The site on the bacterial hemoglobin-like protein HbO posed a problem of mixed chemistry. Its largely helical surface set arginine, lysine and glutamine beside nonpolar side chains, so an antibody Fv had to cover greasy surface without stranding polar groups. All complexes were modelled, and every binding outcome was a prediction from those models rather than a measurement.

Target: MVEGRGRSMLLERAEVGIGDVDGLYDEHPYDECHLSAYRARQRGTMIVEYIRYTIDADRANEFTSAYEKASASLRASPHCLSYELSRCTEAPESFILRIVWDSLEGHLQGFRKSAEFRPFLAAIQPYMPNIAEMRHYETTTIDWAR

Starting Fv: VH: EVQLQQSGPVLVKPGASVKISCKASGYTFTDYSMHWVRQSNGKSLEWIGRIDPGSGDTSYKHNFKDKASLTVDKSSSTAYMELHSLTSEDSAVYYCARDDADYWGQGTTLTVSS VL: QAVVTQESALTTSPGETVTLTCRSSTGKVILFYIVNWVQEKPDHLFTGLIAGNSKRVPGVPARFSGSLIGDKAALTITGAQTEDEAIYFCALEFPDLAVFGGGTKLTVL

In silico complex, binder last:
Amino acid sequence: MVEGRGRSMLLERAEVGIGDVDGLYDEHPYDECHLSAYRARQRGTMIVEYIRYTIDADRANEFTSAYEKASASLRASPHCLSYELSRCTEAPESFILRIVWDSLEGHLQGFRKSAEFRPFLAAIQPYMPNIAEMRHYETTTIDWAR
Amino acid sequence: EVQLQQSGPVLVKPGASVKISCKASGYTFTDYSMHWVRQSNGKSLEWIGRIDPGSGDTSYKHNFKDKASLTVDKSSSTAYMELHSLTSEDSAVYYCARDDADYWGQGTTLTVSS
Amino acid sequence: QAVVTQESALTTSPGETVTLTCRSSTGKVILFYIVNWVQEKPDHLFTGLIAGNSKRVPGVPARFSGSLIGDKAALTITGAQTEDEAIYFCALEFPDLAVFGGGTKLTVL
């Protein structure tokens, strides 16, 4: 199998400040992801972001379809090392998005200030009220993968 | 030490254009966007627009799209804002600010008076 | 339409901890902005304090900290000093848009 990246994501947008704000709308790469994760881990600066959503069951397919579209922006970002959207088995209304960034600045200065951020926000904007929590975590040395 | 040094105060008549400069030092000019902001009569701050010095890409608040033009000169590490078709309502103090609003110029007072 | 709201004025005393807040009228949308904090002192002297939600600008005293709390951004001054009397603005930033709050006048008596 080719490199298998997880599906983790980050999101944003709304209108703010003034009434008719320009929309934040407003559209995939690559096999360097393992090298980027390796290098970020070697520097000890890698950041995991978790975003938890509460989504009514009748909107779950709509929500995951919106994130499929939004994931193109994450794939286009050189700072995003992986993403993964998961649904809670005990409480199916709960979803959690896991995004691995090469650094906190890669997320906040790189991705959030990039041209790719606008279409990301446009895709997930309807679900922003459904966010239950959104946090960044510095990785520790405790990890392993089979 | 990051510094943003703006050009001096300007007095012009309605209908004129003016070009305000913002010279950056103490960092790599092309690594950060430059924002322009104004404050009228000590009121809230109003964002005008930004420019990415590396690419020349610009974004403007909708109501400034035809009022302001942002440019850069990479060789002198200087950002410029040209304001067009000035009216007395454009009288304000104008600031450049580096991306994330972390470093600010000293301000340029623009007075538009007949 | 969405607006960015700050307390208009707050009063504190030297040594006290004070928290200034910043929110968008659209609630949790603020989580997707980059939130910056700026201080204005007399004669239009603007100084960045906090960039990128929580990172102190170099040279800013450690008593200033930025955080996101619920659906608000917060600037906390732990152990306020008389020279902290100023107006404090939050700025919410997208790639092609920024919006400033109305500013909080902090008085230290």

Numbering ran sequentially along each chain. Binder residues are marked VH or VL, and unmarked residues are HbO's. Each mutant was built on and compared with the template, the best design up to then.

## Mutant 1

VH Tyr32 to Asp, VL Glu93 to Gln and VL Asp96 to Trp came together. VH Tyr32 had no stable contact, while VL Glu93 and VL Asp96 formed salt bridges with Lys113 and Arg118, respectively. The predicted outcome was a gain in binding, and this became the template.

The Fv shifted, losing both bridges and that between VL Lys55 and Glu105. VH Asp32 found no partner and VL Gln93 grazed Lys113, but VL Trp96 lay against Phe117, Arg118 and Leu121. Nonpolar burial may have outweighed the lost ion pairs, though no mutation was isolated.

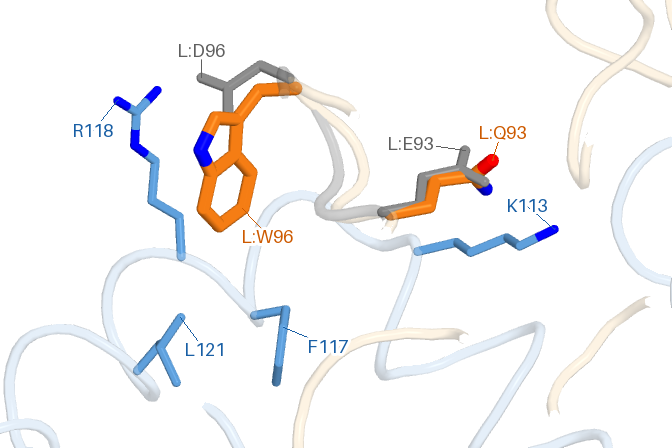
VL Asp96 to Trp and VL Glu93 to Gln near Lys113, Phe117, Arg118 and Leu121, with the old binder overlaid, old side chains gray, new ones orange and target residues blue. In every panel, a dashed line is a polar contact in that particular model; only those that persist from model to model count as bonds in the text.

## Mutant 2

VH Asp100 to Asn changed a salt-bridge partner of Lys113, and VL Phe94 to Leu replaced a ring resting on Phe117 and Leu121. The pair made predicted binding stronger and was carried forward.

VH Asn100 hydrogen-bonded to Gln109 and Lys113, VL Leu94 only brushed the ring's former partners, and VL Ile34 moved from Lys113 to Leu108. A neutral amide, cheaper to desolvate, may have helped, but the credit could not be divided.

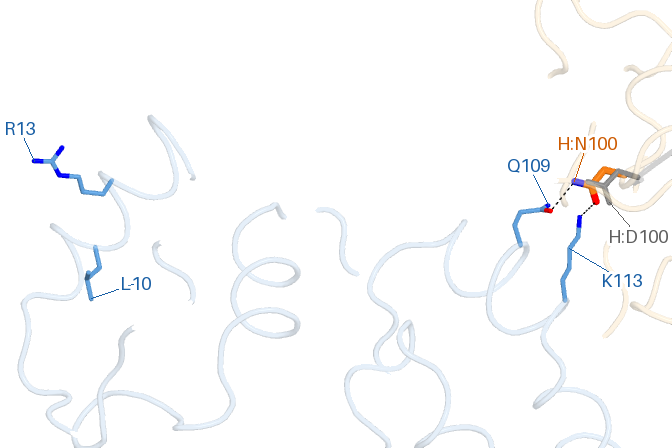
VH Asp100 to Asn, with Gln109 and Lys113.

## Mutant 3

VL Phe32 to Leu altered a CDR-L1 residue whose backbone hydrogen-bonded to Arg112 and whose ring contacted Phe117, Leu121, Ile124, Met128, Ile131 and Met134. With it applied, binding was expected to weaken greatly.

Leucine kept the backbone bond but reached only Leu121 and Met128, apparently underfilling a broad hydrophobic pocket. New packing of VL Pro95 on Arg112 did not compensate.

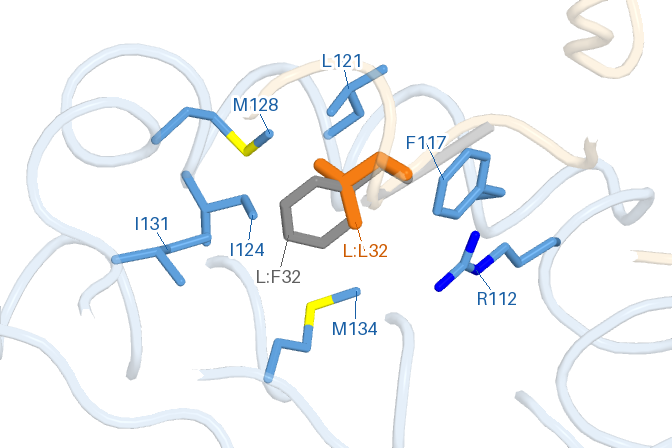
VL Phe32 to Leu, with Arg112, Leu121, Ile124, Met128, Ile131 and Met134.

## Mutant 4

VH Asn100 to Gly removed the CDR-H3 amide bonded to Gln109 and Lys113. The computed outcome was a large loss of binding.

Glycine held no lasting contact. The missing hydrogen bonds probably mattered, and the loop may have loosened too.

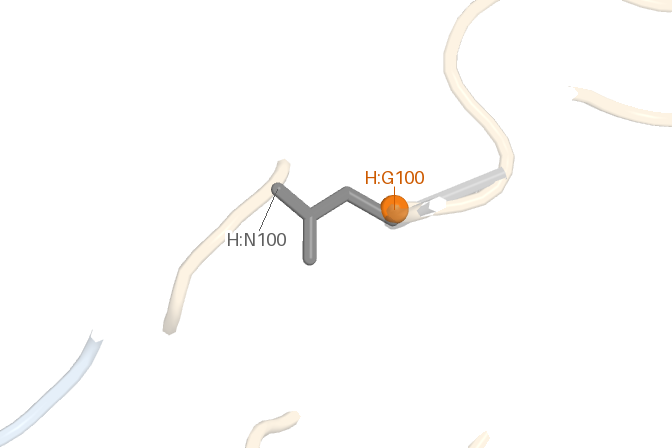
VH Asn100 to Gly, with the old binder overlaid and no target residue near enough to draw.

## Mutant 5

VL Tyr33 to Asn changed a residue that engaged Arg112 through its backbone. It made predicted binding much weaker.

No reliable binding arrangement emerged, so contacts could not explain the loss. A short polar side chain might have disturbed the shape of CDR-L1.

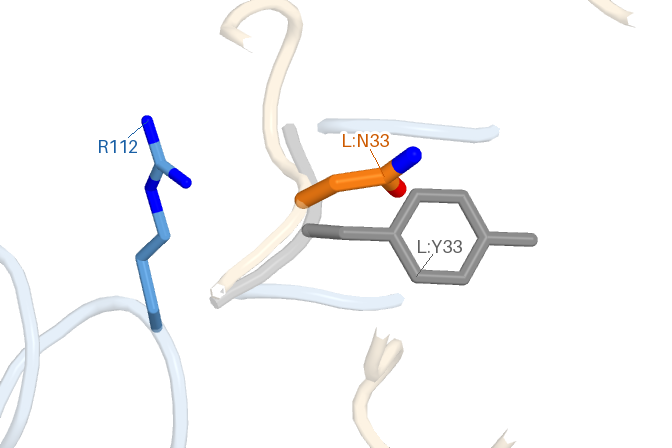
VL Tyr33 to Asn beside Arg112, with the mutant laid onto the earlier complex.

## Mutant 6

VL Phe32 to Ile again replaced the ring in the pocket running from Phe117 to Met134. With this mutation, binding was expected to weaken.

The Fv moved, and isoleucine, like leucine, retained only Leu121, Met128 and the backbone bond to Arg112. Hydrophobicity without the ring's breadth seemed insufficient, although the contacts did not show why isoleucine cost less.

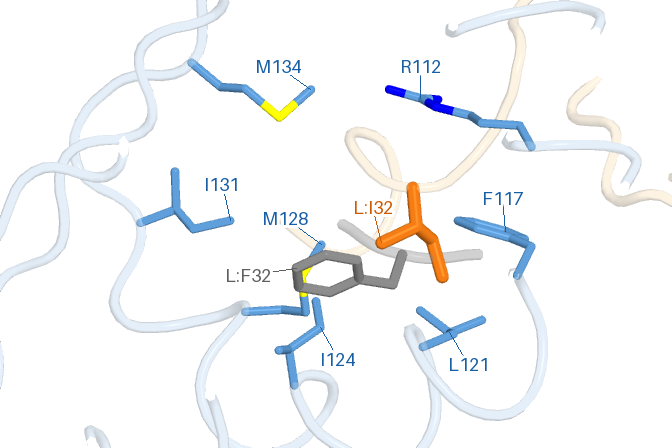
VL Phe32 to Ile, with Arg112, Phe117, Leu121, Ile124, Met128 and Met134.

## Mutant 7

VL Leu94 to Gly removed a side chain that lightly touched Phe117 and Leu121. The modelled outcome was a loss of binding.

Glycine had no persistent contact, and the Fv shifted. Leucine may have braced CDR-L3 more than its marginal contacts suggested.

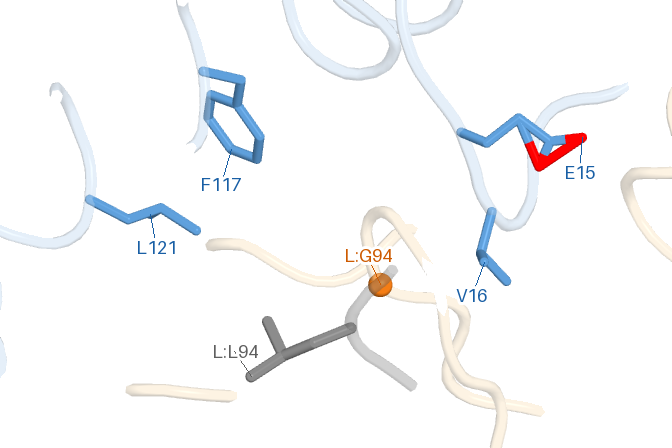
VL Leu94 to Gly, with Phe117 and Leu121.

## Mutant 8

VL Tyr33 to Met returned to a residue whose backbone bonded to Arg112. It made predicted binding stronger, and the mutant became the template.

That bond persisted as the Fv resettled, and VL Lys28 gained packing on Met128. Methionine added no contact itself, so the benefit was probably indirect: a long, largely nonpolar side chain may have supported the loop as asparagine could not, with more give than tyrosine.

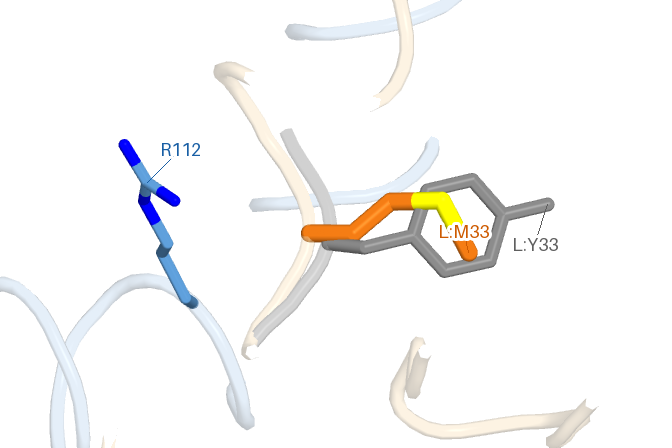
VL Tyr33 to Met beside Arg112, with the old binder overlaid.

## Mutant 9

VL Val29 to Glu put a charge on a residue nestled against Met128. With it applied, binding was expected to stay about the same, so the template stood.

In a shifted complex, glutamate kept Met128 and hydrogen-bonded to Gln125. The new bond perhaps just repaid the cost of desolvating a carboxylate.

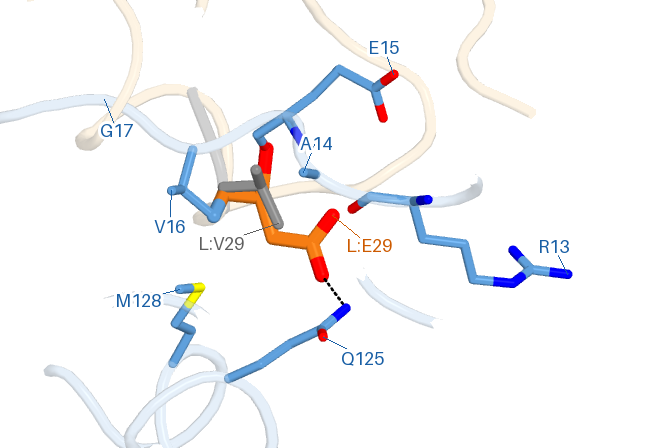
VL Val29 to Glu near Gln125 and Met128, with the old binder overlaid.

## Mutant 10

VL Pro95 to Tyr replaced a CDR-L3 residue lying against Lys113 and Phe117. The predicted outcome was a gain in binding, and this became the template.

The Fv adopted a different orientation, with tyrosine covering Phe117, Arg118 and Leu121. Its ring plausibly suited both the nonpolar residues and the arginine's long side chain, though freeing the backbone from proline may also have contributed.

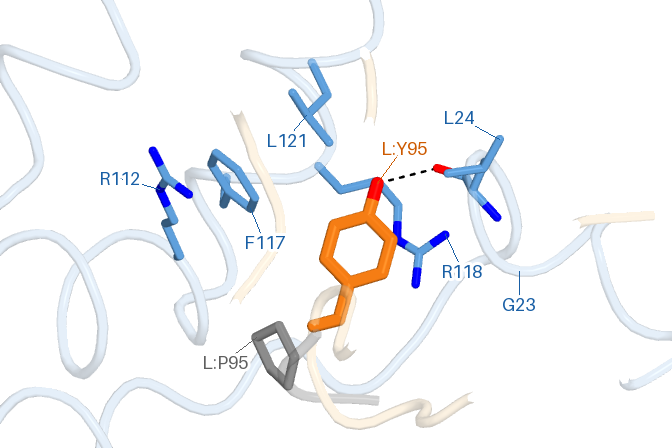
VL Pro95 to Tyr near Phe117, Arg118 and Leu121, with the old binder overlaid.

## Mutant 11

VH Asp31 to Lys, VH Ser33 to Asn and VH Asp99 to Arg were combined. VH Asp31 skimmed Arg41, VH Ser33 had no stable partner, and VH Asp99 formed a salt bridge with Lys113. Together they made computed binding far weaker.

The complex could not be modelled with confidence. Reversing charges opposite Arg41 and Lys113 probably caused repulsion, but no single mutation could be blamed.

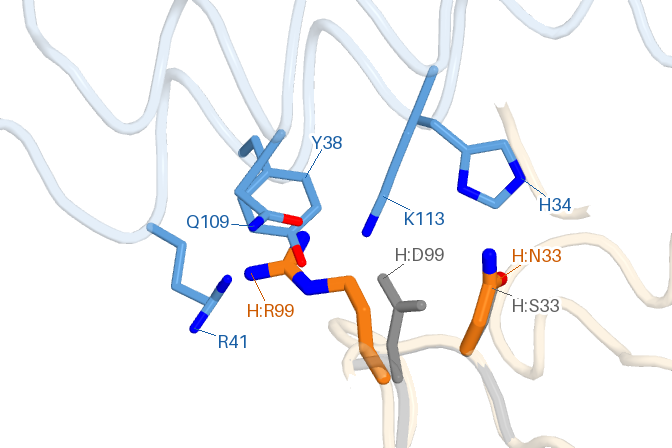
VH Asp99 to Arg and VH Ser33 to Asn near Arg41, Gln109 and Lys113, with the mutant laid onto the earlier complex.

## Mutant 12

VH Asn100 to Pro replaced the hydrogen-bond partner of Gln109 and Lys113. With it applied, binding was expected to weaken.

Proline merely leaned on Gln109, the Fv shifted, and VL Tyr95 lost Leu121. As with glycine, the lack of a polar side chain was the likely cost.

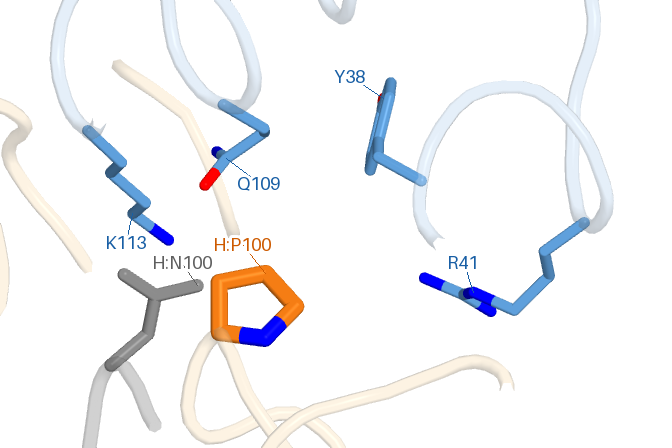
VH Asn100 to Pro, with Gln109 and Lys113.

## Mutant 13

VL Leu94 to Glu, VL Tyr95 to Met and VL Val99 to Ala all fell in CDR-L3. The leucine brushed Phe117 and Leu121, the tyrosine covered those and Arg118, and the valine contacted Ile18. The predicted outcome was a large loss of binding.

The Fv docked differently. Glutamate lay against Leu121, methionine kept only Phe117 and Arg118, and alanine lost Ile18. A charge on nonpolar surface and thinner packing were both plausible causes.

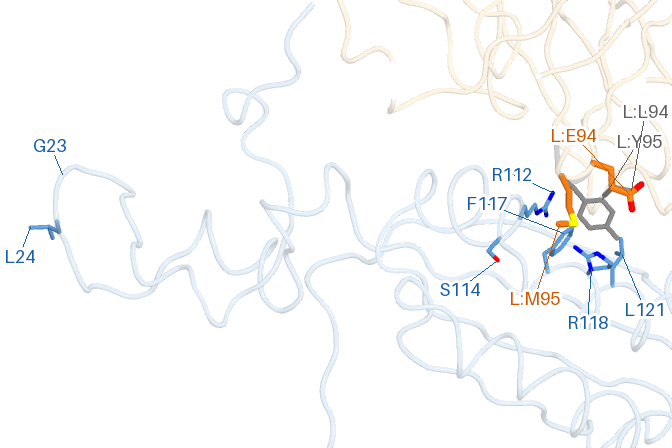
VL Tyr95 to Met and VL Leu94 to Glu, with Phe117, Arg118 and Leu121.

## Mutant 14

VH Ser55 to Arg changed a residue just reaching Cys33, and VL Ile34 to Val shortened one resting on Lys113. The pair made predicted binding weaker.

Arginine formed a salt bridge with HbO's Asp31 and lay against His34, while valine traded Lys113 for Leu108. As the Fv shifted, VL Phe32 gained Phe117 and VL Tyr95 lost Leu121. The added contacts may not have repaid this rearrangement.

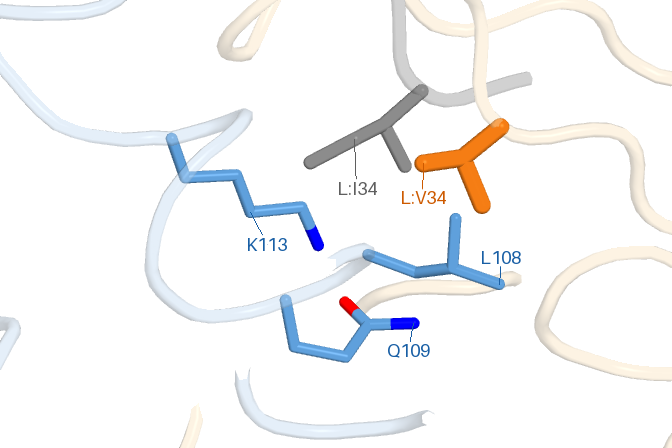
VL Ile34 to Val, with Leu108, Gln109 and Lys113.

## Mutant 15

VH Asn100 to Asp restored the starting residue in place of the amide bonded to Gln109 and Lys113. With it applied, binding was expected to weaken.

Yet in the shifted complex aspartate formed salt bridges with Arg41 and Lys113 and still bonded to Gln109, while VL Leu97 gained Leu24. Contacts alone did not explain the loss. Desolvating another carboxylate beside VH Asp99 may have been too costly.

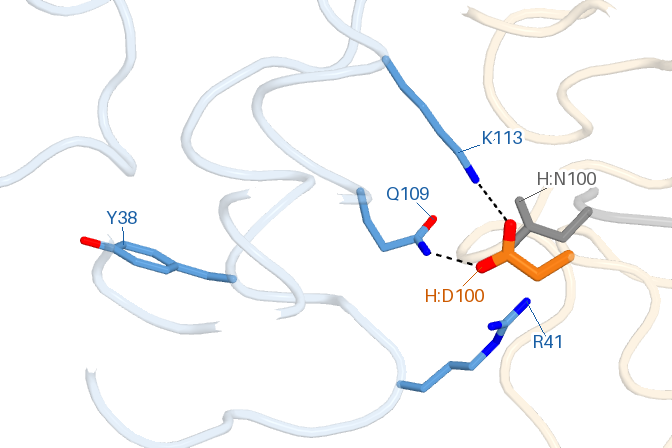
VH Asn100 to Asp, with Arg41, Gln109 and Lys113.

## Mutant 16

VH Ser59 to Lys, VL Val29 to Ile and VL Ile34 to Leu came together. The serine had no stable contact, the valine touched Met128, and the isoleucine touched Lys113. The computed outcome was a loss of binding.

The Fv reoriented. VH Lys59 stayed unengaged, while VL Ile29 added Leu10 and VL Leu34 added Leu108 to the existing contacts. This extra packing left the loss unexplained.

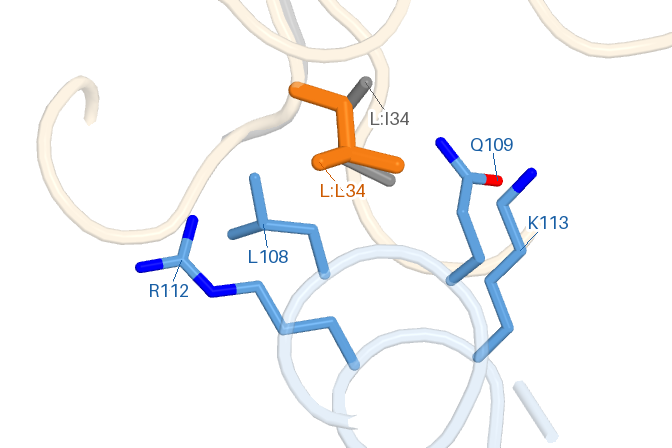
VL Ile34 to Leu near Leu108 and Lys113, with the old binder overlaid.

## Mutant 17

VL Val29 to Trp enlarged the residue on Met128, and VL Met33 to Asp changed one whose backbone bonded to Arg112. They made predicted binding much weaker.

In a different docking arrangement, tryptophan contacted Leu10, Gln125 and Met128, and aspartate kept the backbone bond and paired with Arg13. The asparagine result cast suspicion on another short polar residue at VL 33, but tryptophan's bulk could also have been responsible.

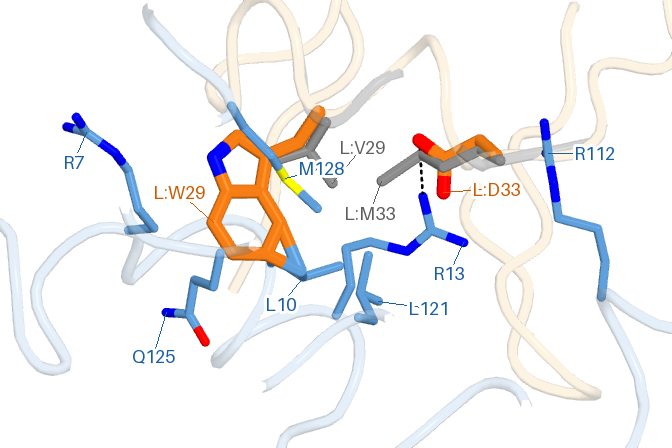
VL Val29 to Trp and VL Met33 to Asp near Leu10, Arg13, Arg112, Gln125 and Met128, with the old binder overlaid.

## What the site favored

Mutant 10 was the best design, with a confidently modelled interface and far better predicted binding than the start. It carried VH Asp32 and Asn100, and VL Met33, Gln93, Leu94, Tyr95 and Trp96.

Final Fv: VH: EVQLQQSGPVLVKPGASVKISCKASGYTFTDDSMHWVRQSNGKSLEWIGRIDPGSGDTSYKHNFKDKASLTVDKSSSTAYMELHSLTSEDSAVYYCARDNADYWGQGTTLTVSS VL: QAVVTQESALTTSPGETVTLTCRSSTGKVILFMIVNWVQEKPDHLFTGLIAGNSKRVPGVPARFSGSLIGDKAALTITGAQTEDEAIYFCALQLYWLAVFGGGTKLTVL

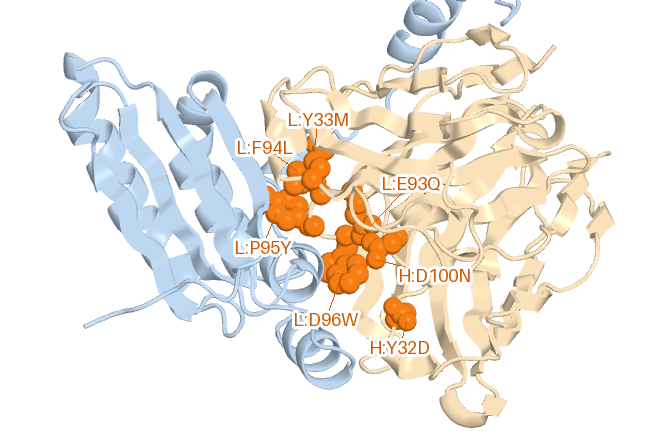
The final complex, with HbO pale blue, the Fv pale orange and side chains differing from the start as orange spheres.

The predictions favored aromatic cover of the nonpolar surface: VL Phe32 among Leu121, Ile124, Met128, Ile131 and Met134, and VL Tyr95 over Phe117, Arg118 and Leu121. The backbone of VL residues 31 to 33 held Arg112, with methionine the best side chain tried at VL 33. Leucine was preferred to glycine at VL 94, and VL 29 tolerated glutamate.

On the polar side, they favored neutral VH Asn100 facing Gln109 and Lys113. In the final model, VH Asp99 paired with Lys113, VH Asp32 with Arg41 and VL Lys55 with Glu105, while VL Trp96 had moved onto Lys113 and bonded to its backbone, though none of these was tested alone.

The predictions argued against smaller aliphatic residues at VL 32, short polar ones at VL 33, and glycine, proline or aspartate at VH 100. Less certainly, they disfavored positive charge opposite Arg41 and Lys113. Extra salt bridges or packing did not by themselves mean better predicted binding.